Variants of a minibinder against a Burkholderiales flavin reductase

Target flavin reductase: MIMTPVPFDSKDFRRALGRFATGVTVVTTSGNGSMPIGMTCNSFTSLSLDPPLVQWSIAKNSRNYTVMCAANHFAVHVLEAGQSELCHQFSARDIDRFANVPLETGLHGLPLLNNYHARFECEMYARHEAGDHTIVVGRVLRVSHNEGDPLIFYCGSLLHGASLDPTGV

Starting binder: QTDDEAFDDYDQYLINDGVEYSEGEYKFFLLLDELREAQRENARNPDPEIEERIRELKPILKVMLKEVKEERAQ

The two are predicted to dock like this:
Amino acid sequence: MIMTPVPFDSKDFRRALGRFATGVTVVTTSGNGSMPIGMTCNSFTSLSLDPPLVQWSIAKNSRNYTVMCAANHFAVHVLEAGQSELCHQFSARDIDRFANVPLETGLHGLPLLNNYHARFECEMYARHEAGDHTIVVGRVLRVSHNEGDPLIFYCGSLLHGASLDPTGV
Amino acid sequence: QTDDEAFDDYDQYLINDGVEYSEGEYKFFLLLDELREAQRENARNPDPEIEERIRELKPILKVMLKEVKEERAQ
Repeated sequence: MIMTPVPFDSKDFRRALGRFATGVTVVTTSGNGSMPIGMTCNSFTSLSLDPPLVQWSIAKNSRNYTVMCAANHFAVHVLEAGQSELCHQFSARDIDRFANVPLETGLHGLPLLNNYHARFECEMYARHEAGDHTIVVGRVLRVSHNEGDPLIFYCGSLLHGASLDPTGV
Repeated sequence: QTDDEAFDDYDQYLINDGVEYSEGEYKFFLLLDELREAQRENARNPDPEIEERIRELKPILKVMLKEVKEERAQ
């Protein structure tokens, strides 16, 4: 017999999710009139090697939802340890997210961040609605990466190089 | 609930896949990052100046947390 679901508190669910450490990314694309659009997410992961696919998800209540889901191309920037301020800047509502952010121009006119731990320039491959998010799949057209330490999100906190002890305490 | 636990509870879902936060929340999280880094450094290498900074930051963050919770509740 199938058992009924056991209820759980939404805060407990989020706390459990936080036990899975992730990197942090900023996803960018071009909006109307070539205005740069960017947002922080931590759902980024690999998907396929052949074809080369990555995935991330976007909340349906994001102000960028429609533009991001309609985009033909986007760039994913894995943040490095020194970029906690940038992480918060691209999560904030009602500020100029690109204030004092140097940009390069990428494939298809994509706005690119100059500093990153890894960067993936993607074409839109697929979208899949799932609950209160849409999974976005990108086919990777160009990849770059740099030496250093990543920015880590774990149990609600941002961690970087000095906070990690990779082999011994 | 300690102040550190209250700060952590507020933070746990705001960096999740395009969930956005207010200008007040942005300022709160910037200062909370400073507190967490100071706490980690002080645990590794105790320093009276870092301890004083931690004591200064916690009351400020407590007030800011109350303000951002009230803003979000509207």

Nothing was measured at the bench; all structures and effects on binding are computed predictions.

Design 1. N16S+D33E changed binder N16, which grazed target N42 and H133, and binder D33, which lay against target H88 and hydrogen-bonded to it. Predicted binding was on par with that of the starting binder, which remained the running best. S16 hydrogen-bonded to target H133 and touched I58 and A59, while E33 left target H88 for L158. These gains and losses may have cancelled.

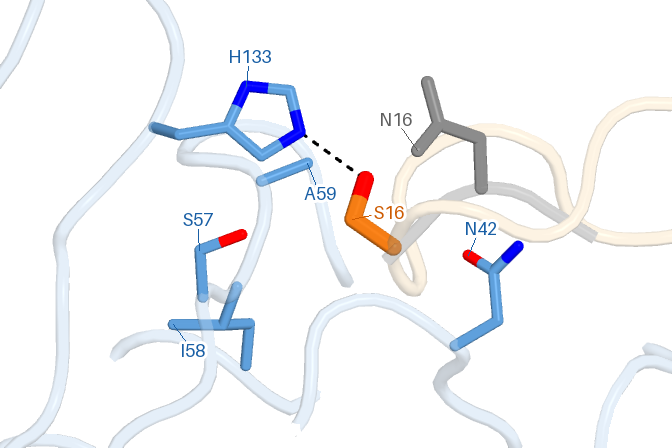
N16S near target N42, I58, A59 and H133, with the old side chain gray, the new one orange and target residues blue. Here and below, any dashes link polar atoms that lie close in one sampled model; only those that persist from model to model count as bonds in the text.

Design 2. D9K+E37K reversed the charges of binder D9, salt-bridged to target R15, and binder E37, at the edge of target H160. Binding was predicted to be preserved, and the running best was unchanged. K9 placed a like charge near target R15, and K37 grazed target S84. A new salt bridge between binder D17 and target R14 may have offset the repulsion.

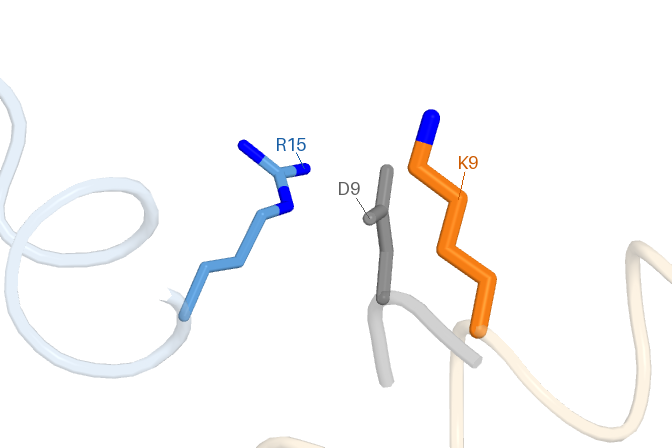
D9K beside target R15.

Design 3. D17M+S22Q replaced binder D17, which hydrogen-bonded to target S43, S57 and A59, and loop residue S22, which brushed target R93. The variant's computed binding was indistinguishable from that of the running best, and it was not retained. M17 gave up those bonds for packing and a backbone hydrogen bond with target H133, while Q22 stayed peripheral. The aspartate's polar network apparently offered little net advantage.

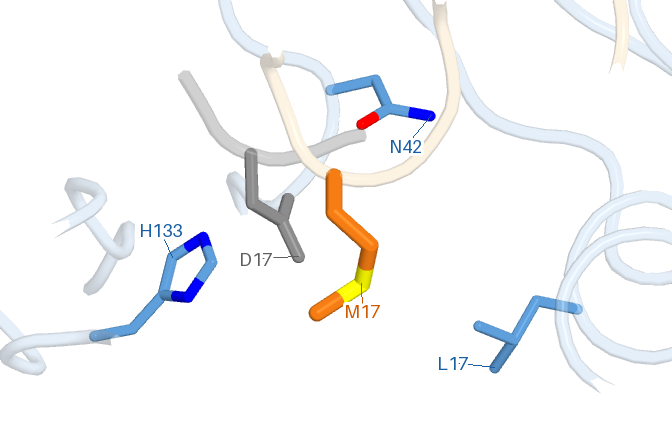
D17M near target L17, N42 and H133, with the old binder laid onto the new pose.

Design 4. D8R+D11A removed two acids from the binder's first helix: D8 had no stable partner, and D11 only grazed target G156. Predicted binding was far better, and this design became the running best. The pose shifted, with R8 resting against target C155 and G156, and A11 against G156. Binder Q12 gained contact with target R14 and F153, and binder D17 formed a salt bridge with R14. A small, neutral alanine and a long arginine may have let the helix settle against this target loop, although neither mutation was tested alone.

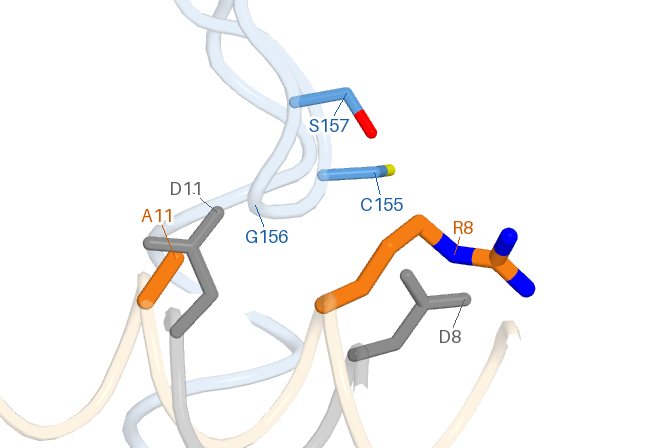
D8R+D11A near target C155, G156 and S157.

Design 5. L30H+R40L altered the binder's second helix, where L30 lay against target E85 and R40 hydrogen-bonded to target H160. Modelled binding was impaired relative to the running best. H30 scarcely reached target E85, L40 only brushed target S163, and binder D33 lost its hydrogen bond to target S84. Either mutation could have loosened this helix, as each gave up a contact without a firm replacement.

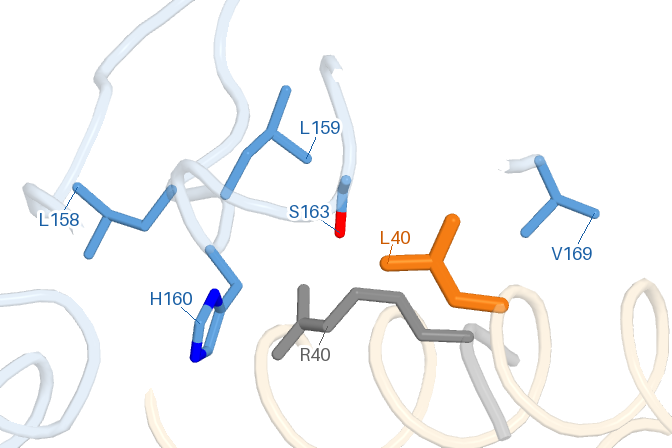
R40L near target L158, L159, H160 and S163.

Design 6. In Q12K+Y13R+E37K, the original binder Q12 had touched target R14 and F153 and hydrogen-bonded to the G156 backbone; Y13 had rested on target R14, and E37 had grazed target H160. Set against the running best, the variant was predicted to be far inferior. K12 bonded to the backbone of target C155 instead, R13 found no stable partner, and K37 stayed peripheral. Binder R8 left the target loop, and binder D9 lost its salt bridge. Added positive charge near target R14 and R15 may have contributed.

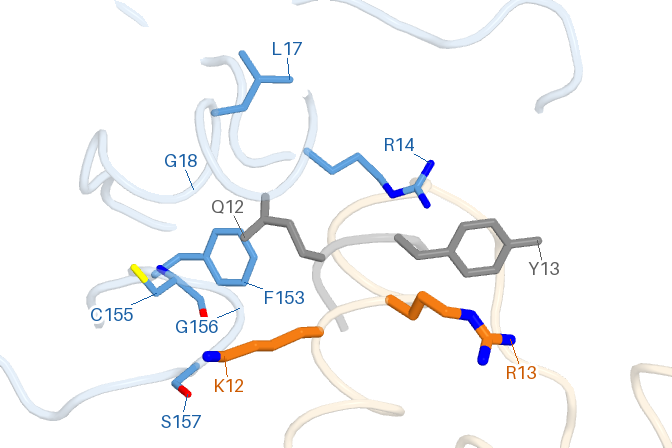
Q12K+Y13R near target R14, F153, C155 and G156.

Design 7. Q12V alone replaced the binder glutamine that linked target R14, F153 and the G156 backbone. Predicted binding was far worse than that of the running best. V12 kept only the contact with target R14, binder R8 lost target G156, and binder R40 lost its hydrogen bond to target H160. Valine is short and has no side-chain amide, which suggests that the reach and hydrogen bonding of glutamine mattered here.

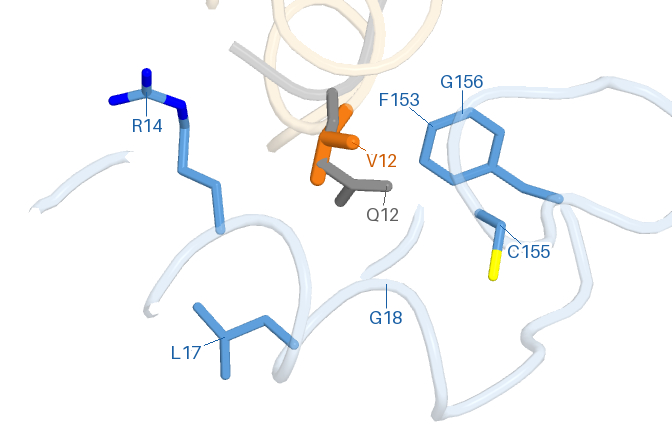
Q12V near target R14, F153 and G156.

Design 8. D17S removed the binder carboxylate that now formed a salt bridge with target R14. Computed binding was improved, and the mutation was carried into a new running best. S17 only skirted target A59, N61 and H133, but binder R8 gained a hydrogen bond to the backbone of target C155, and binder A11 reached target F153. A small, uncharged residue may have let the helix seat better, outweighing the lost salt bridge.

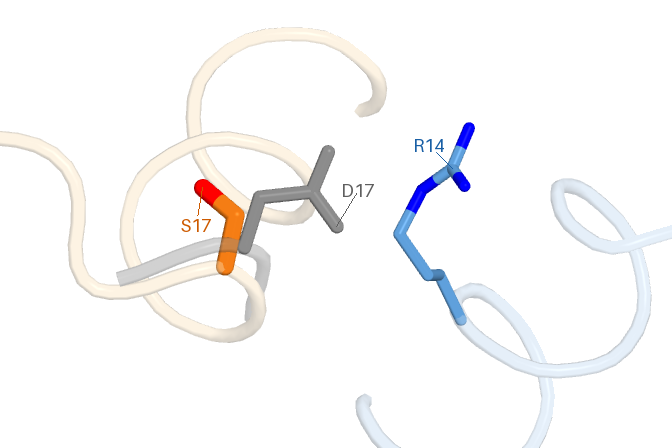
D17S beside target R14.

Design 9. R8E+Q12R changed binder R8, which lay along target C155, G156 and S157, and binder Q12, which bonded to the G156 backbone. The variant's predicted binding was far inferior to that of the running best. E8 touched only target C155, without a hydrogen bond, and R12 left target F153 and G156 to lie against R14 and R15. Lost backbone bonds and repulsion from R15 were plausible causes.

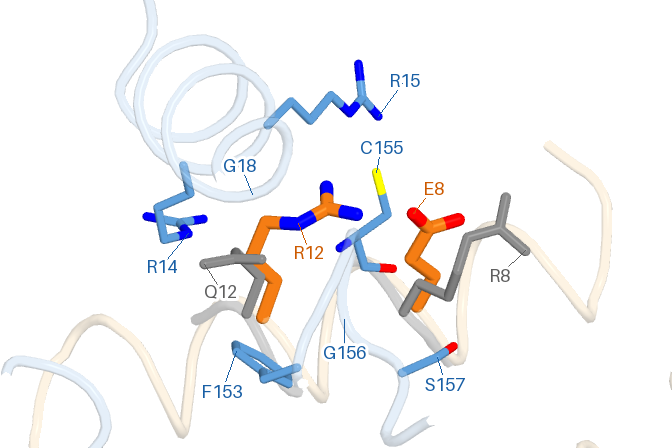
R8E+Q12R near target R14, R15, F153, C155 and G156.

Design 10. D9W+F29S replaced binder D9, the salt-bridge partner of target R15, and binder F29, which rested on target H88. Modelled binding was far worse than that of the running best. W9 spread across target K11, R14 and R15, while S29 still touched H88. Because design 2 had tolerated loss of the same salt bridge, the bulk of tryptophan or the removal of the phenyl ring seemed a likelier cause, although the backgrounds differed.

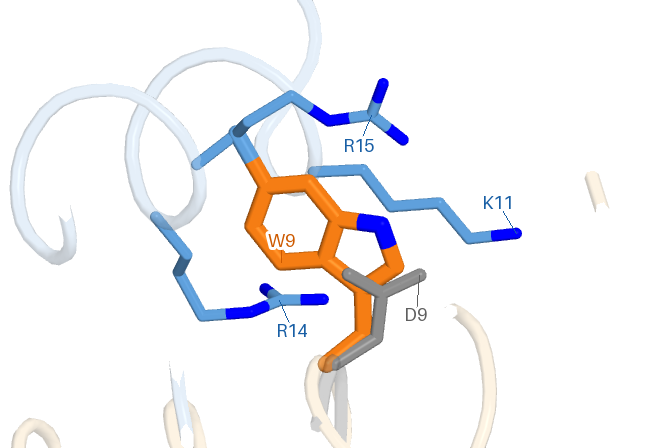
D9W near target K11, R14 and R15.

Design 11. R8Y+Q12I+Y21M changed binder R8 and Q12, bonded to the target backbone at C155 and G156, and binder Y21, which touched target H88, S91 and A92 and paired with the S91 and R93 backbone. Binding was predicted to be severely impaired relative to the running best. The binder could not be placed reliably on the target, so no contacts were available to explain the result.

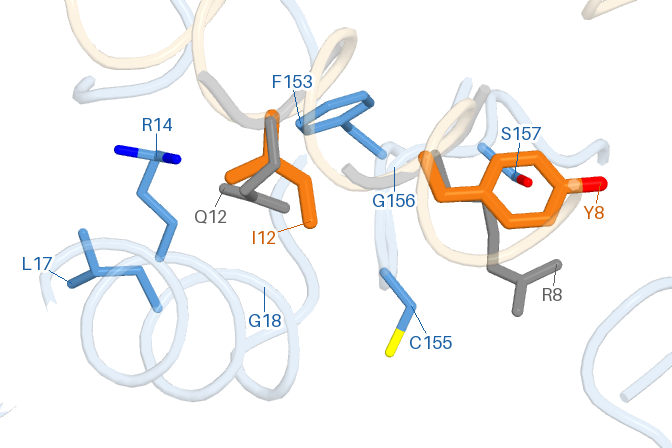
R8Y+Q12I with target R14, F153, C155 and G156.

Design 12. R8S+A11H+Q12F rebuilt the face of the binder's first helix that met target R14, F153 and C155 to S157. Against the running best, its computed binding was far inferior. S8 hydrogen-bonded to target S157, H11 touched target F153 and L158, and F12 lay among target R14, L17, G18, F153 and G156. The broader packing apparently could not replace the hydrogen bonds to the C155 and G156 backbone.

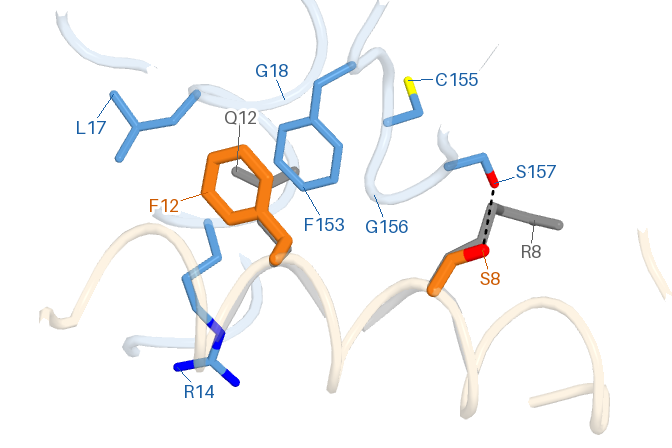
R8S+Q12F near target R14, L17, F153, G156 and S157.

Design 13. D33P replaced the aspartate in the binder's second helix that hydrogen-bonded to target S84 and H88. Predicted binding was worse than that of the running best. P33 made no lasting contact, and binder R40 lost target H160. Proline lacks both a polar side chain and a backbone amide hydrogen, so it may have distorted the helix as well as removing the local bonds.

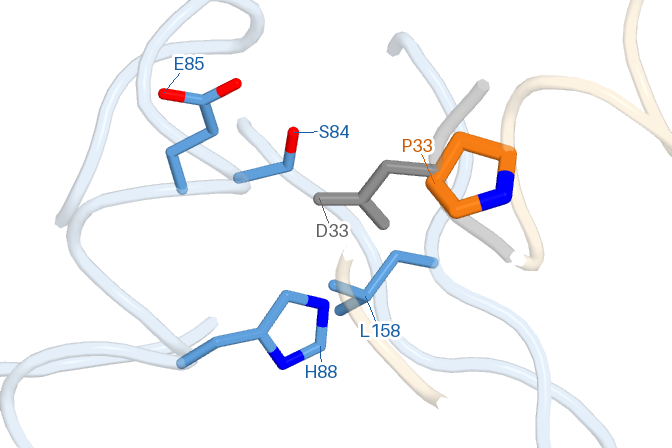
D33P near target S84, E85, H88 and L158.

Design 14. Q12L+S22Y exchanged binder Q12, bonded to the backbone of target G156, and binder S22, in marginal contact with target R93. Modelled binding was strongly impaired relative to the running best. L12 touched target R14, R15, F153, C155 and G156, and Y22 rested on R93. Leucine could not keep the glutamine's hydrogen bond, however, and binder R8 lost its own to target C155. Those losses probably outweighed the added packing.

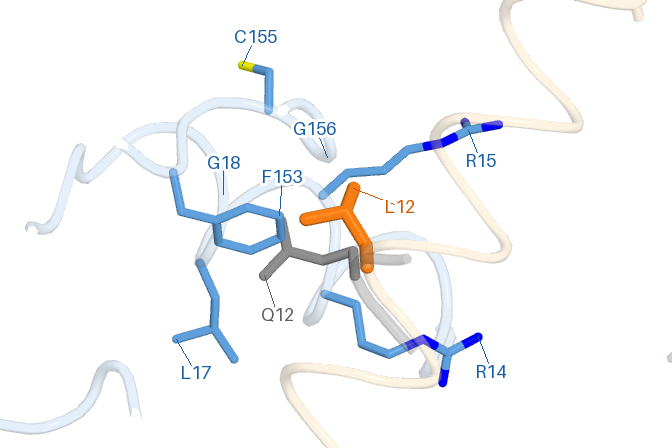
Q12L near target R14, R15, F153, C155 and G156.

Design 15. E20D shortened the acid in the binder's loop, which formed salt bridges with target R63 and R97 and touched R93. Its predicted binding was indistinguishable from that of the running best, which was kept. D20 retained both salt bridges and the contact with target R93, suggesting that either acid suited this basic patch. Binder Y21 lost its hydrogen bond to target H88 at no evident cost.

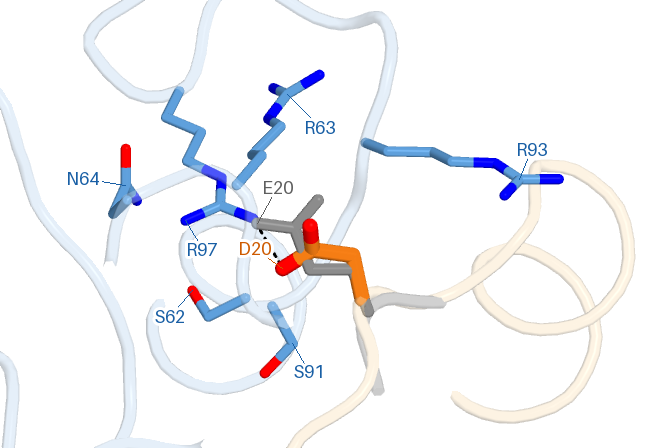
E20D near target R63, R93 and R97.

Design 16. I15M+E20D+R36H combined the same loop mutation with changes at binder I15, which lay against target N42 and F153, and binder R36, which grazed target S157. Predicted binding was better, and all three mutations entered the running best. M15 kept the isoleucine's partners, D20 bonded to the backbone of target R63 while still pairing with R97, and H36 hydrogen-bonded to target S157. Binder R40 gained bonds to target S157 and the L158 backbone, and binder D9 switched from target R15 to R14. As E20D alone had been neutral, the gain probably involved the flexible methionine, the polar network around histidine, or the combination.

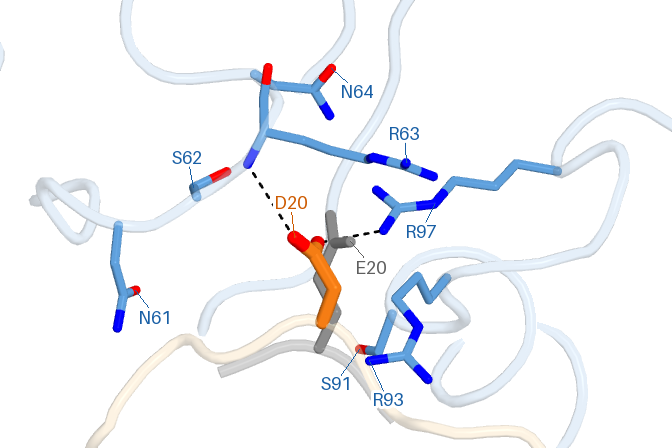
E20D with target S62, R63, R93 and R97.

Design 17. R8H+Y21F+S22D changed binder R8, bonded to the backbone of target C155; Y21, seated on target H88 and S91; and S22, at the edge of target R93. Computed binding was greatly impaired relative to the running best. F21 kept the tyrosine's contacts, and D22 gained a salt bridge with target R93. H8 touched target G156 but lacked the C155 bond, a plausible cause, although binder D20 and R40 also lost hydrogen bonds to target R63 and S157, respectively.

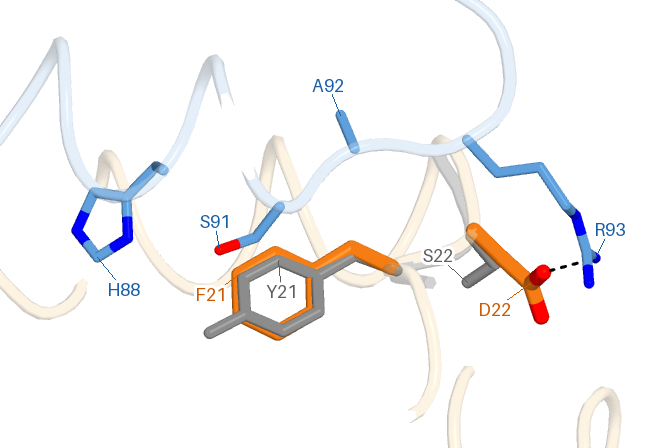
Y21F+S22D near target H88, S91, A92 and R93.

Design 18. Q12K+V19L replaced binder Q12, still bonded to the backbone of target G156, and binder V19, which brushed target N61 and S91. Set against the running best, the variant had inferior predicted binding. K12 touched target R14, L17, G18 and F153 but made no bond to G156, and L19 remained marginal. The missing bond and a positive charge beside target R14 were the likely liabilities.

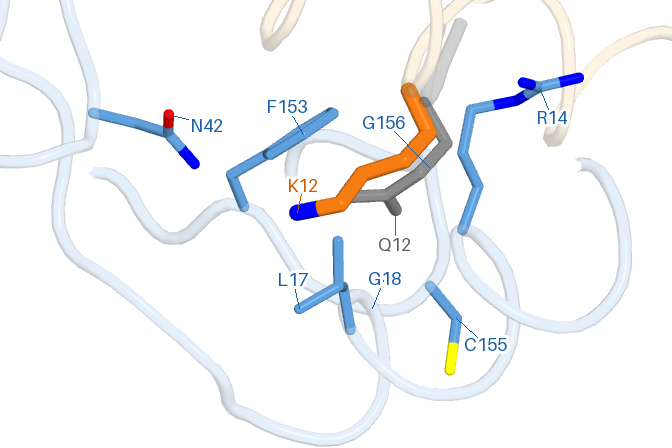
Q12K near target R14, L17, G18, F153 and G156.

The best overall was design 16, which carried D8R+D11A+I15M+D17S+E20D+R36H. It was predicted to bind far better than the starting binder, and its interface was modelled with confidence.

Final binder: QTDDEAFRDYAQYLMNSGVDYSEGEYKFFLLLDELHEAQRENARNPDPEIEERIRELKPILKVMLKEVKEERAQ

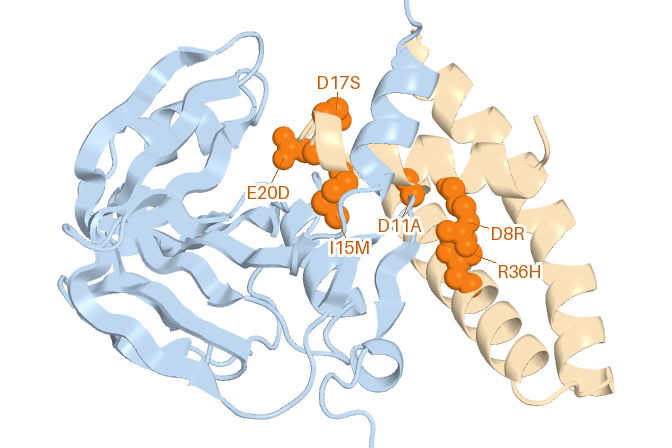
The whole final complex, with the target pale blue, the binder pale orange and side chains that differ from the start as orange spheres.

The predictions favored a first helix fitted closely to target F153, C155 and G156, with arginine at binder position 8, a small neutral residue at 11 and glutamine at 12. The evidence was strongest for Q12: every design that replaced it fared worse, including Q12V alone, whereas positions 8 and 11 were changed only in combinations. Binder position 15 carried a hydrophobic side chain against target N42 and F153, and serine was preferred to aspartate at 17. Binder D9 and Y13 met target R14.

In the binder's loop, the predictions accepted either acid at position 20, facing target R63, R93 and R97, while aromatic Y21 sat on target H88 and S91. In the second helix, Y26, F29, L30 and D33 surrounded target H88, and hydrogen-bonding side chains at 36 and 40 engaged target S157 and L158. The predictions disfavored proline at binder position 33, designs with added positive charge at 12 or 13, and designs that traded hydrogen bonds to the target's C155 and G156 backbone for extra hydrophobic packing.